Side-chain substitutions in a minibinder for the ADAM33 disintegrin domain

The target was the disintegrin domain of human disintegrin and metalloproteinase domain-containing protein 33 (ADAM33).

Target sequence: PALCGNGFVEAGEECDCGPGQECRDLCCFAHNCSLRPGAQCAHGDCCVRCLLKPAGALCRQAMGDCDLPEFCTGTSSHCPPDVYLLD

Starting binder sequence: QPPMYSARAAAEIFRRLGFRVEERPDRRRGITILIVRAASGRGVMITFRSPQPPMSEAQLRNVVAILRAQ

The two are predicted to dock like this:
């Protein structure tokens, strides 16, 4: 079930900073799990100072010849799933 | 909100597009791996890892393009 303050962003929440003072209050209201005015995001490798990183910003480097780098989409605060080439 | 696809939803889409898909859930580690292969033999492995978000439509389209490339 969705619970504000559990450290996971769930349905009905815009962000979740966990209990109390552990939250970065800059982007997220800890008490109701809503983004502060003017914030686009609160968490993720594609979120900087409450703003989404632009599309194409690198969020995960390739870790070998059969790995692909991952880039921010411009519409999500999180890096996409890892994709690796087989063969 | 733009559509986002869980591992299971993405697998269903890949199968509808004609790719072979093997789903390897690992609940202990919070990971689901999809192995997706084209008839040509080209393949990708996709790792859905908590707490990473589900696959976006843009990423799904990119994977399809990779699987269809020569």
């Amino acid at each position: 079930p969705a619970l504000c303050g559990n450290g996971f962003v769930e349905a009905g929440e815009e962000c979740d900073c966990g209990p109390g003072q552990e939250c970065r209050d800059l982007c997220c209201f800890a008490h109701n799990c809503s983004l502060r005015p003017g914030a686009q995001c609160a968490h993720g490798d594609c979120c900087v100072r409450c703003l989404l990183k632009p599309a194409g910003a690198l969020c995960r480097q390739a870790m070998g010849d059969c790995d692909l780098p991952e880039f921010c989409t411009g519409t999500s605060s999180h890096c996409p799933p890892d994709v690796y080439l087989l063969d | 909100q733009p559509p986002m696809y869980s591992a299971r939803a993405a697998a269903e889409i890949f199968r509808r597009l004609g790719f072979r898909v093997e789903e390897r859930p690992d609940r202990r580690r919070g990971i689901t791996i999809l192995i997706v292969r084209a008839a040509s033999g080209r393949g990708v492995m996709i790792t859905f890892r908590s707490p990473q978000p589900p696959m976006s439509e843009a990423q799904l389209r990119n994977v399809v393009a990779i699987l269809r490339a020569q």

Nothing was measured at the bench; all structures and effects on binding are a model's predictions.

The first trial, Met45Trp + Pro54Tyr, performed about as well in silico as the starting binder, which remained the working design. Met45, on the binder's third strand, had formed a backbone hydrogen bond with target Tyr84 and rested against Tyr84 and Leu86, while Pro54, in a binder loop, only grazed target Pro81. The variant could not be placed reliably on the target, so the role of the new rings was unknown.

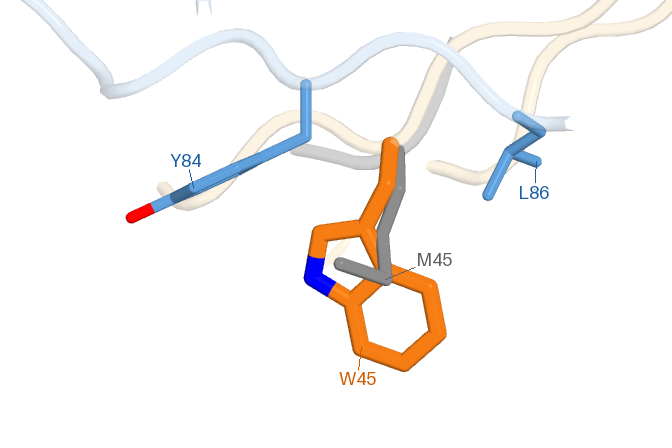
Met45Trp is shown with the old side chain in gray, the new one in orange, and target Tyr84 and Leu86 in blue. These views use one predicted model apiece and draw its polar contacts as dashes; some don't hold up in repeat predictions, and the text doesn't count them.

Gly43Met, on the same strand, underperformed in silico and was dropped. The glycine had been hydrogen-bonded, backbone to backbone, with target Leu86. There may be little room for a side chain where the chains meet so closely, although no dependable model of the mutant complex was available to confirm this.

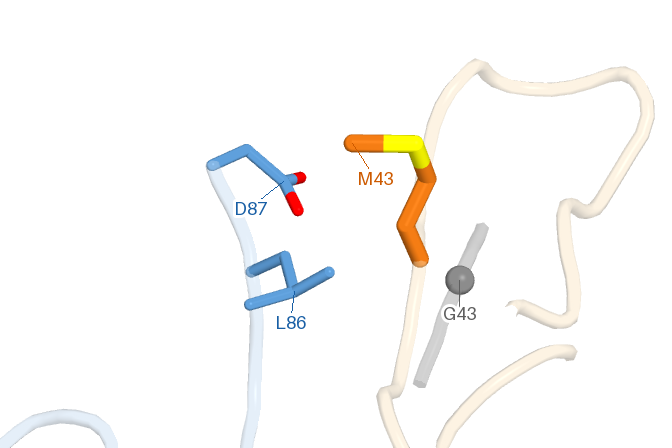
Gly43Met is shown beside target Leu86 and Asp87.

With Arg49Tyr + Gln59Phe, the binder underperformed the working design. Arg49, in the loop after the third strand, had formed a salt bridge with target Asp82. Gln59, on the second helix, had lain against target Val83 and hydrogen-bonded to Glu70 and the backbone of Pro81. Tyrosine lacks the charge and phenylalanine the amide for those polar interactions, a plausible cause, but the new geometry was uncertain and neither mutation could be blamed alone.

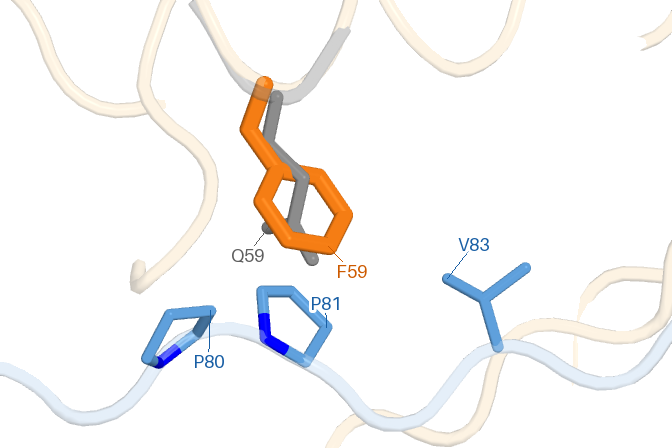
Gln59Phe is shown near target Pro80, Pro81 and Val83, with the old binder laid onto the new pose.

Arg37Trp, on the second strand, made no appreciable difference in silico and was not retained. The arginine had leaned on target Leu86. An indole could in principle offer similar nonpolar surface, but the modelled complex was too uncertain to show whether it did.

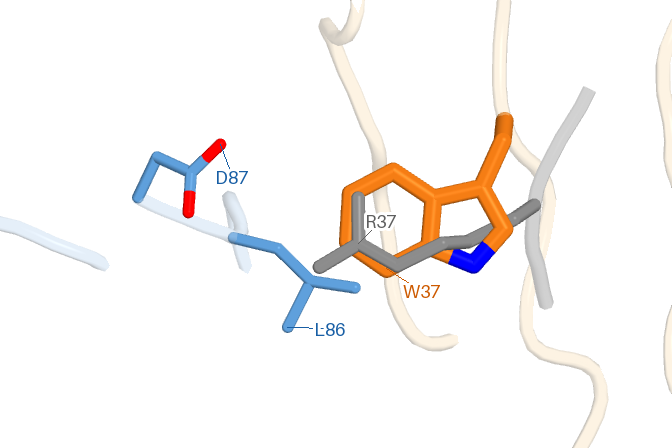
Arg37Trp appears with target Leu86 and Asp87.

The conservative loop mutation Arg49Lys came out level with the working design, which was kept. Lysine preserved the salt bridge to target Asp82, suggesting that either positive side chain can serve here. Elsewhere, binder Gln52 and Met55 gained contacts with target Phe8 and Pro81, respectively, while binder Pro53 left target Cys79 and Gln59 lost its hydrogen bond to target Glu70.

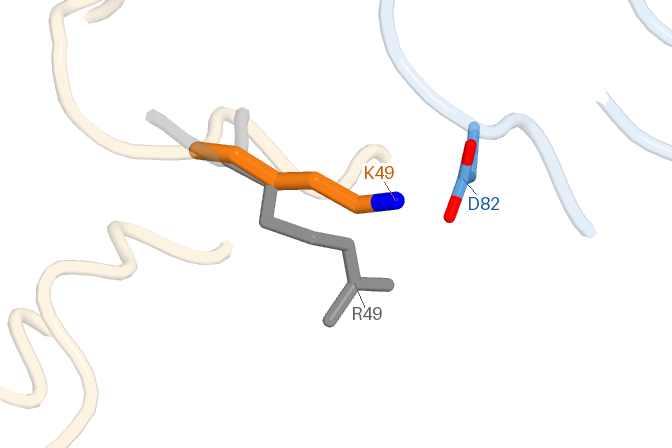
Arg49Lys is shown with target Asp82, the old binder superimposed on the new pose.

Gln52Thr + Arg61Glu was neutral in silico and was set aside. In the loop, Gln52 had only skimmed the target from Cys79 to Asp82, whereas threonine settled against Pro80 and Pro81. Position 61, on the second helix, made no lasting target contact with either charge. Binder Pro2 also reached target Thr75, and the Gly43 backbone bonded to target Asp87, yet these additions brought no predicted advantage.

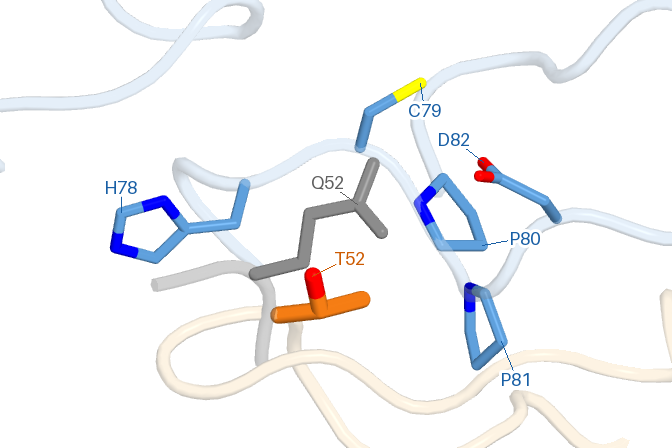
Gln52Thr is shown alongside target His78 through Asp82.

Met45Ala + Thr47Val, both on the third strand, matched the working design without replacing it. Their backbone hydrogen bonds to target Tyr84 and Asp82 survived. Ala45 still touched target Leu86 but no longer lay against Tyr84, which Val47 now met, so one position may have compensated for the other. Binder Met55 and Gln59 gained packing against target Pro81, and Pro53 lost its contact with target Cys79.

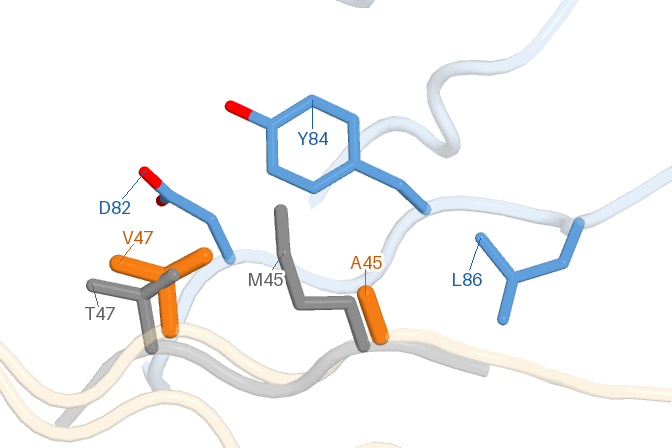
Met45Ala + Thr47Val is shown with target Asp82, Tyr84 and Leu86.

Ser56Pro outperformed the starting binder in silico and became the working design. Serine, in the loop leading to the second helix, had scarcely reached target Thr73; proline nestled against both Thr73 and Pro80. Its nonpolar ring probably suited those surfaces and may also have stiffened the loop. The gain came despite loss of the hydrogen bond from binder Gln59 to target Glu70.

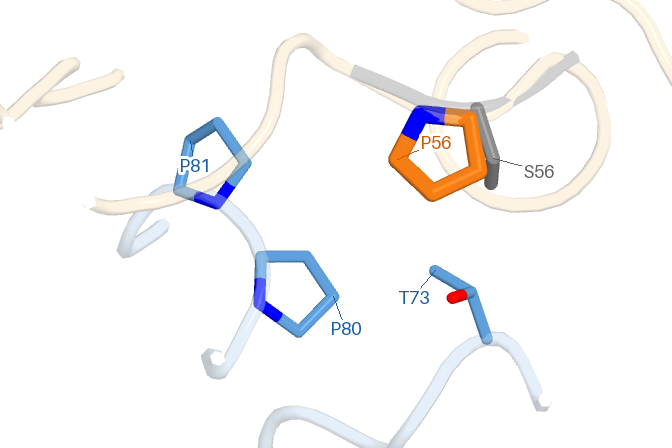
Ser56Pro is shown near target Thr73, Pro80 and Pro81, with the old binder overlaid on the new pose.

The next trial, Thr47Asn + Pro56Trp, was on a par with this working design and was not adopted. Asn47 kept the strand's backbone bond to target Asp82 and added packing against it. Trp56 gave up target Pro80 but spread across Thr73, Thr75 and Ser76, hydrogen-bonding to Thr73. Binder Arg49 and Gln52 made further contacts with target Asp82, although Arg49 also approached the like-charged target Arg60. These gains and costs may have cancelled.

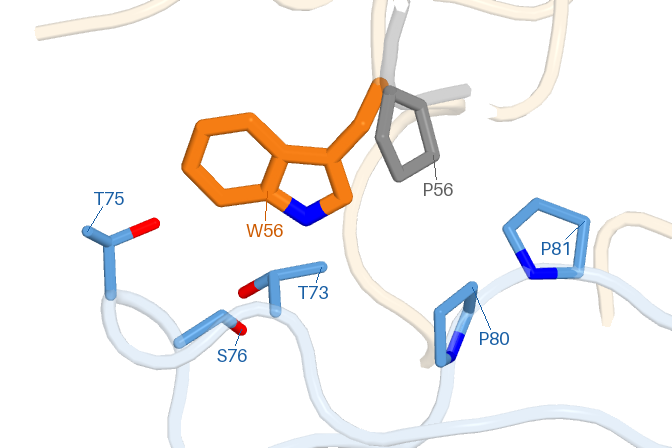
Pro56Trp appears among target Thr73, Thr75, Ser76, Pro80 and Pro81.

Val44Met + Pro56Leu underperformed by a wide margin in silico. Val44, on the third strand, had sat against target Val83, and Pro56 against target Thr73 and Pro80. No trustworthy arrangement emerged for the variant. The longer methionine may have crowded the paired strands, or leucine may have loosened the loop; the trial could not separate these possibilities.

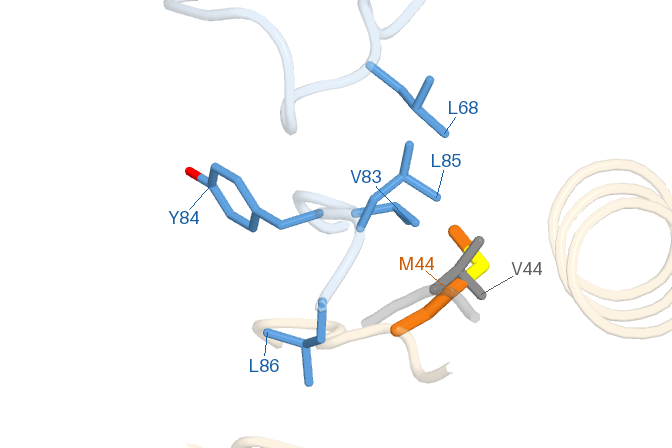
Val44Met is shown with target Leu68 and Val83 through Leu86.

Met4Glu + Val44Ala outperformed the working design in silico, and both mutations were carried forward. Residue 4, in the binder's N-terminal loop, traded a glancing contact with target Thr73 for one with Thr75. Ala44 only brushed target Val83 through Leu86, where valine had pressed on Val83, and binder Ile66 regained the contact with target Leu85 seen in the starting complex. A smaller residue at 44 may have let the surrounding surfaces fit better, though its share of the gain was not isolated.

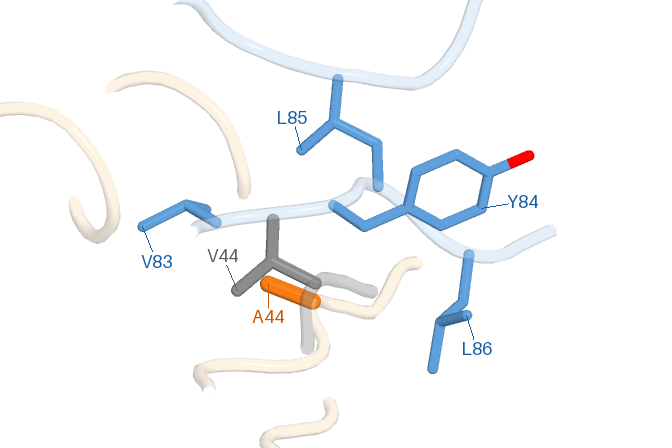
Val44Ala is shown beside target Val83, Tyr84, Leu85 and Leu86.

On the third strand, Ile46Tyr underperformed in silico and was discarded. Tyrosine met target Val83 as isoleucine had, and binder Glu4 gained a hydrogen bond to target Thr75. However, binder Ile35, Pro51 and Val63 parted from target Leu86, His78 and Val83, respectively. The larger ring seemed to keep its own contact at the expense of the wider fit.

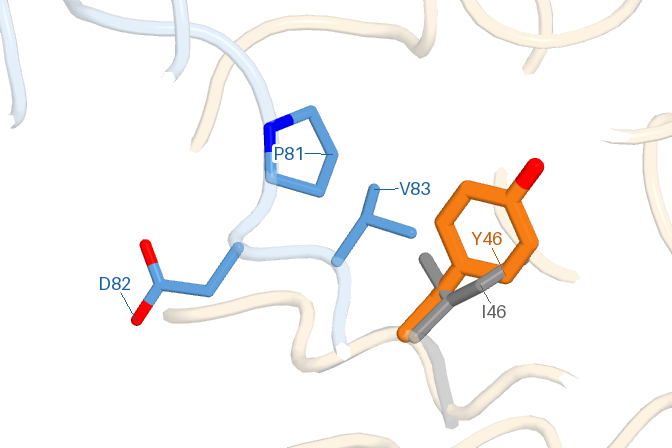
Ile46Tyr appears with target Pro81, Asp82 and Val83.

A binder carrying Ala44Trp + Ile46Leu heavily underperformed the working design. On the third strand, Ala44 had lightly touched target Val83 through Leu86, and Ile46 had rested on Val83; the new contacts could not be assigned with confidence. Crowding by tryptophan would agree with the earlier result involving methionine at 44, but the altered branching at 46 could also have contributed.

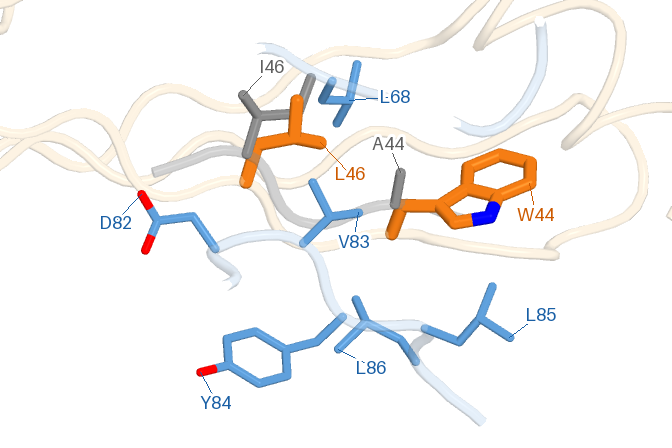
Ala44Trp + Ile46Leu is shown with target Leu68 and Asp82 through Leu86, the old binder laid onto the new pose.

The loop pair Gln52Ser + Pro54Arg outperformed in silico and entered the working design. Gln52 had by this stage been hydrogen-bonded to target Asp82, whereas serine found no consistent partner in this trial. Arg54 stayed at the fringe, grazing target Pro80 as well as the Pro81 that proline had skirted. Binder Pro53 lost its packing against target His78, Cys79 and Pro80. These contacts did not explain the improvement.

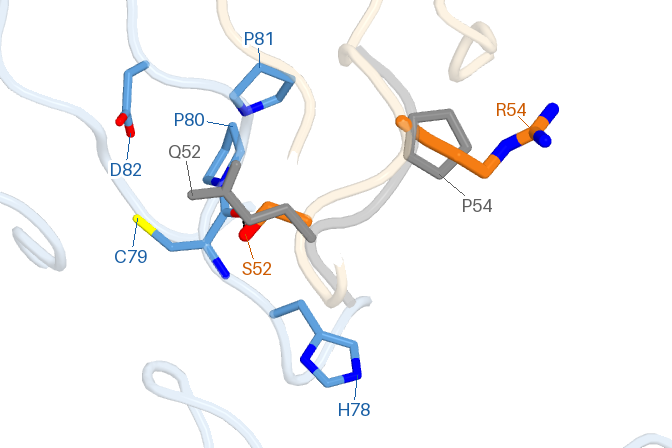
Gln52Ser + Pro54Arg is shown alongside target His78 through Asp82.

Ala44Asp underperformed in silico, so alanine stayed. Aspartate lay more firmly against target Val83, but binder Arg37 lost touch with target Leu86, and Met55 with target Pro81. Placing a carboxylate beside this nonpolar stretch probably removed it from water without supplying a compensating partner.

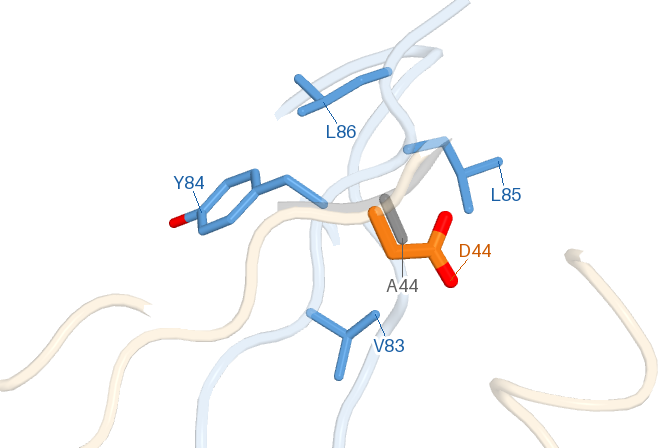
Ala44Asp is shown with target Val83 through Leu86.

Pro51Glu slightly outperformed the working design in silico and was kept. In the loop, proline's packing against target His78 gave way to a backbone hydrogen bond with that residue, and binder Pro53 came back into contact with it. Unlike proline, glutamate has a backbone NH and greater freedom to turn, so the small benefit may have owed more to the main chain than to the charge.

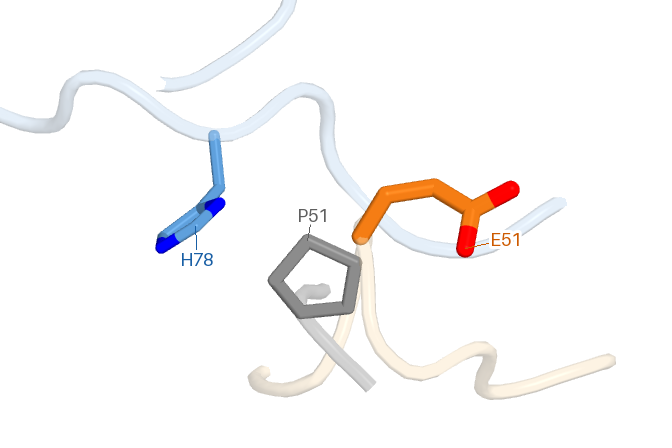
Pro51Glu appears next to target His78.

The charge reversal Arg54Glu left predicted performance essentially unchanged and was not taken up. Both side chains only skimmed target Pro80 and Pro81. This suggested that positive charge at this loop position was not the source of the earlier gain from Gln52Ser + Pro54Arg.

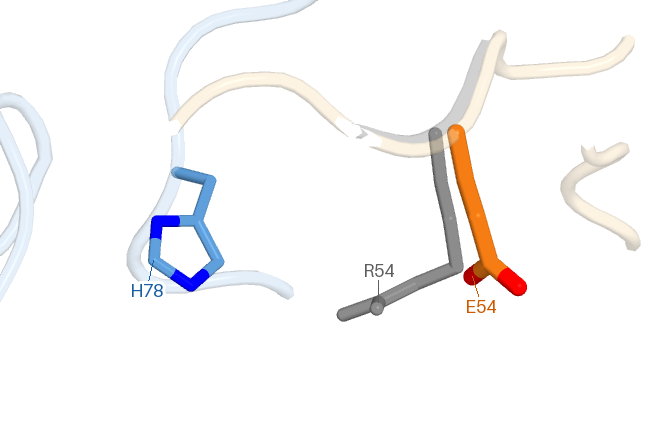
Arg54Glu is shown with target His78.

The best design of the series carried Met4Glu + Val44Ala + Pro51Glu + Gln52Ser + Pro54Arg + Ser56Pro and far outperformed the starting binder in silico. Its interface was predicted with moderate confidence, and in this model Ser52 hydrogen-bonded to the backbone of target Cys79.

Final binder sequence: QPPEYSARAAAEIFRRLGFRVEERPDRRRGITILIVRAASGRGAMITFRSESPRMPEAQLRNVVAILRAQ

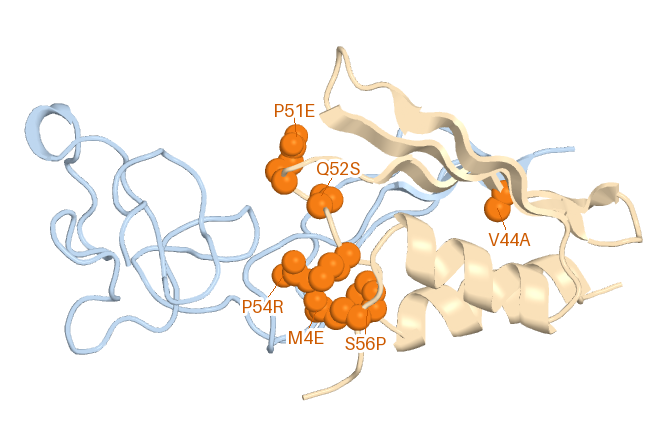
The whole final complex is shown with the target in pale blue, the binder in pale orange, and side chains that differ from the start as orange spheres.

For this target, the predictions favor a binder strand paired with the target strand from Asp82 to Leu86, through backbone hydrogen bonds at binder positions 43, 45 and 47. Largely nonpolar packing surrounds the pairing: binder Ile35, Arg37 and Met45 cover target Leu86; Ile46, Gln59 and Val63 meet target Val83; Ile66 meets target Leu85; and Phe48 and Met55 meet target Pro81. The favored residues include glycine at 43, a small uncharged side chain at 44, isoleucine at 46, arginine or lysine at 49 opposite target Asp82, and proline at 56 against target Thr73 and Pro80. A backbone bond from position 51 to target His78 may add a little.

Binder positions 45, 47, 54 and 61 appeared tolerant of the substitutions tried. The predictions disfavor methionine at 43, aspartate at 44 and tyrosine at 46. On the evidence of paired mutations only, they also argue against bulky residues at 44 and against replacing the polar groups at 49 and 59 with aromatic rings.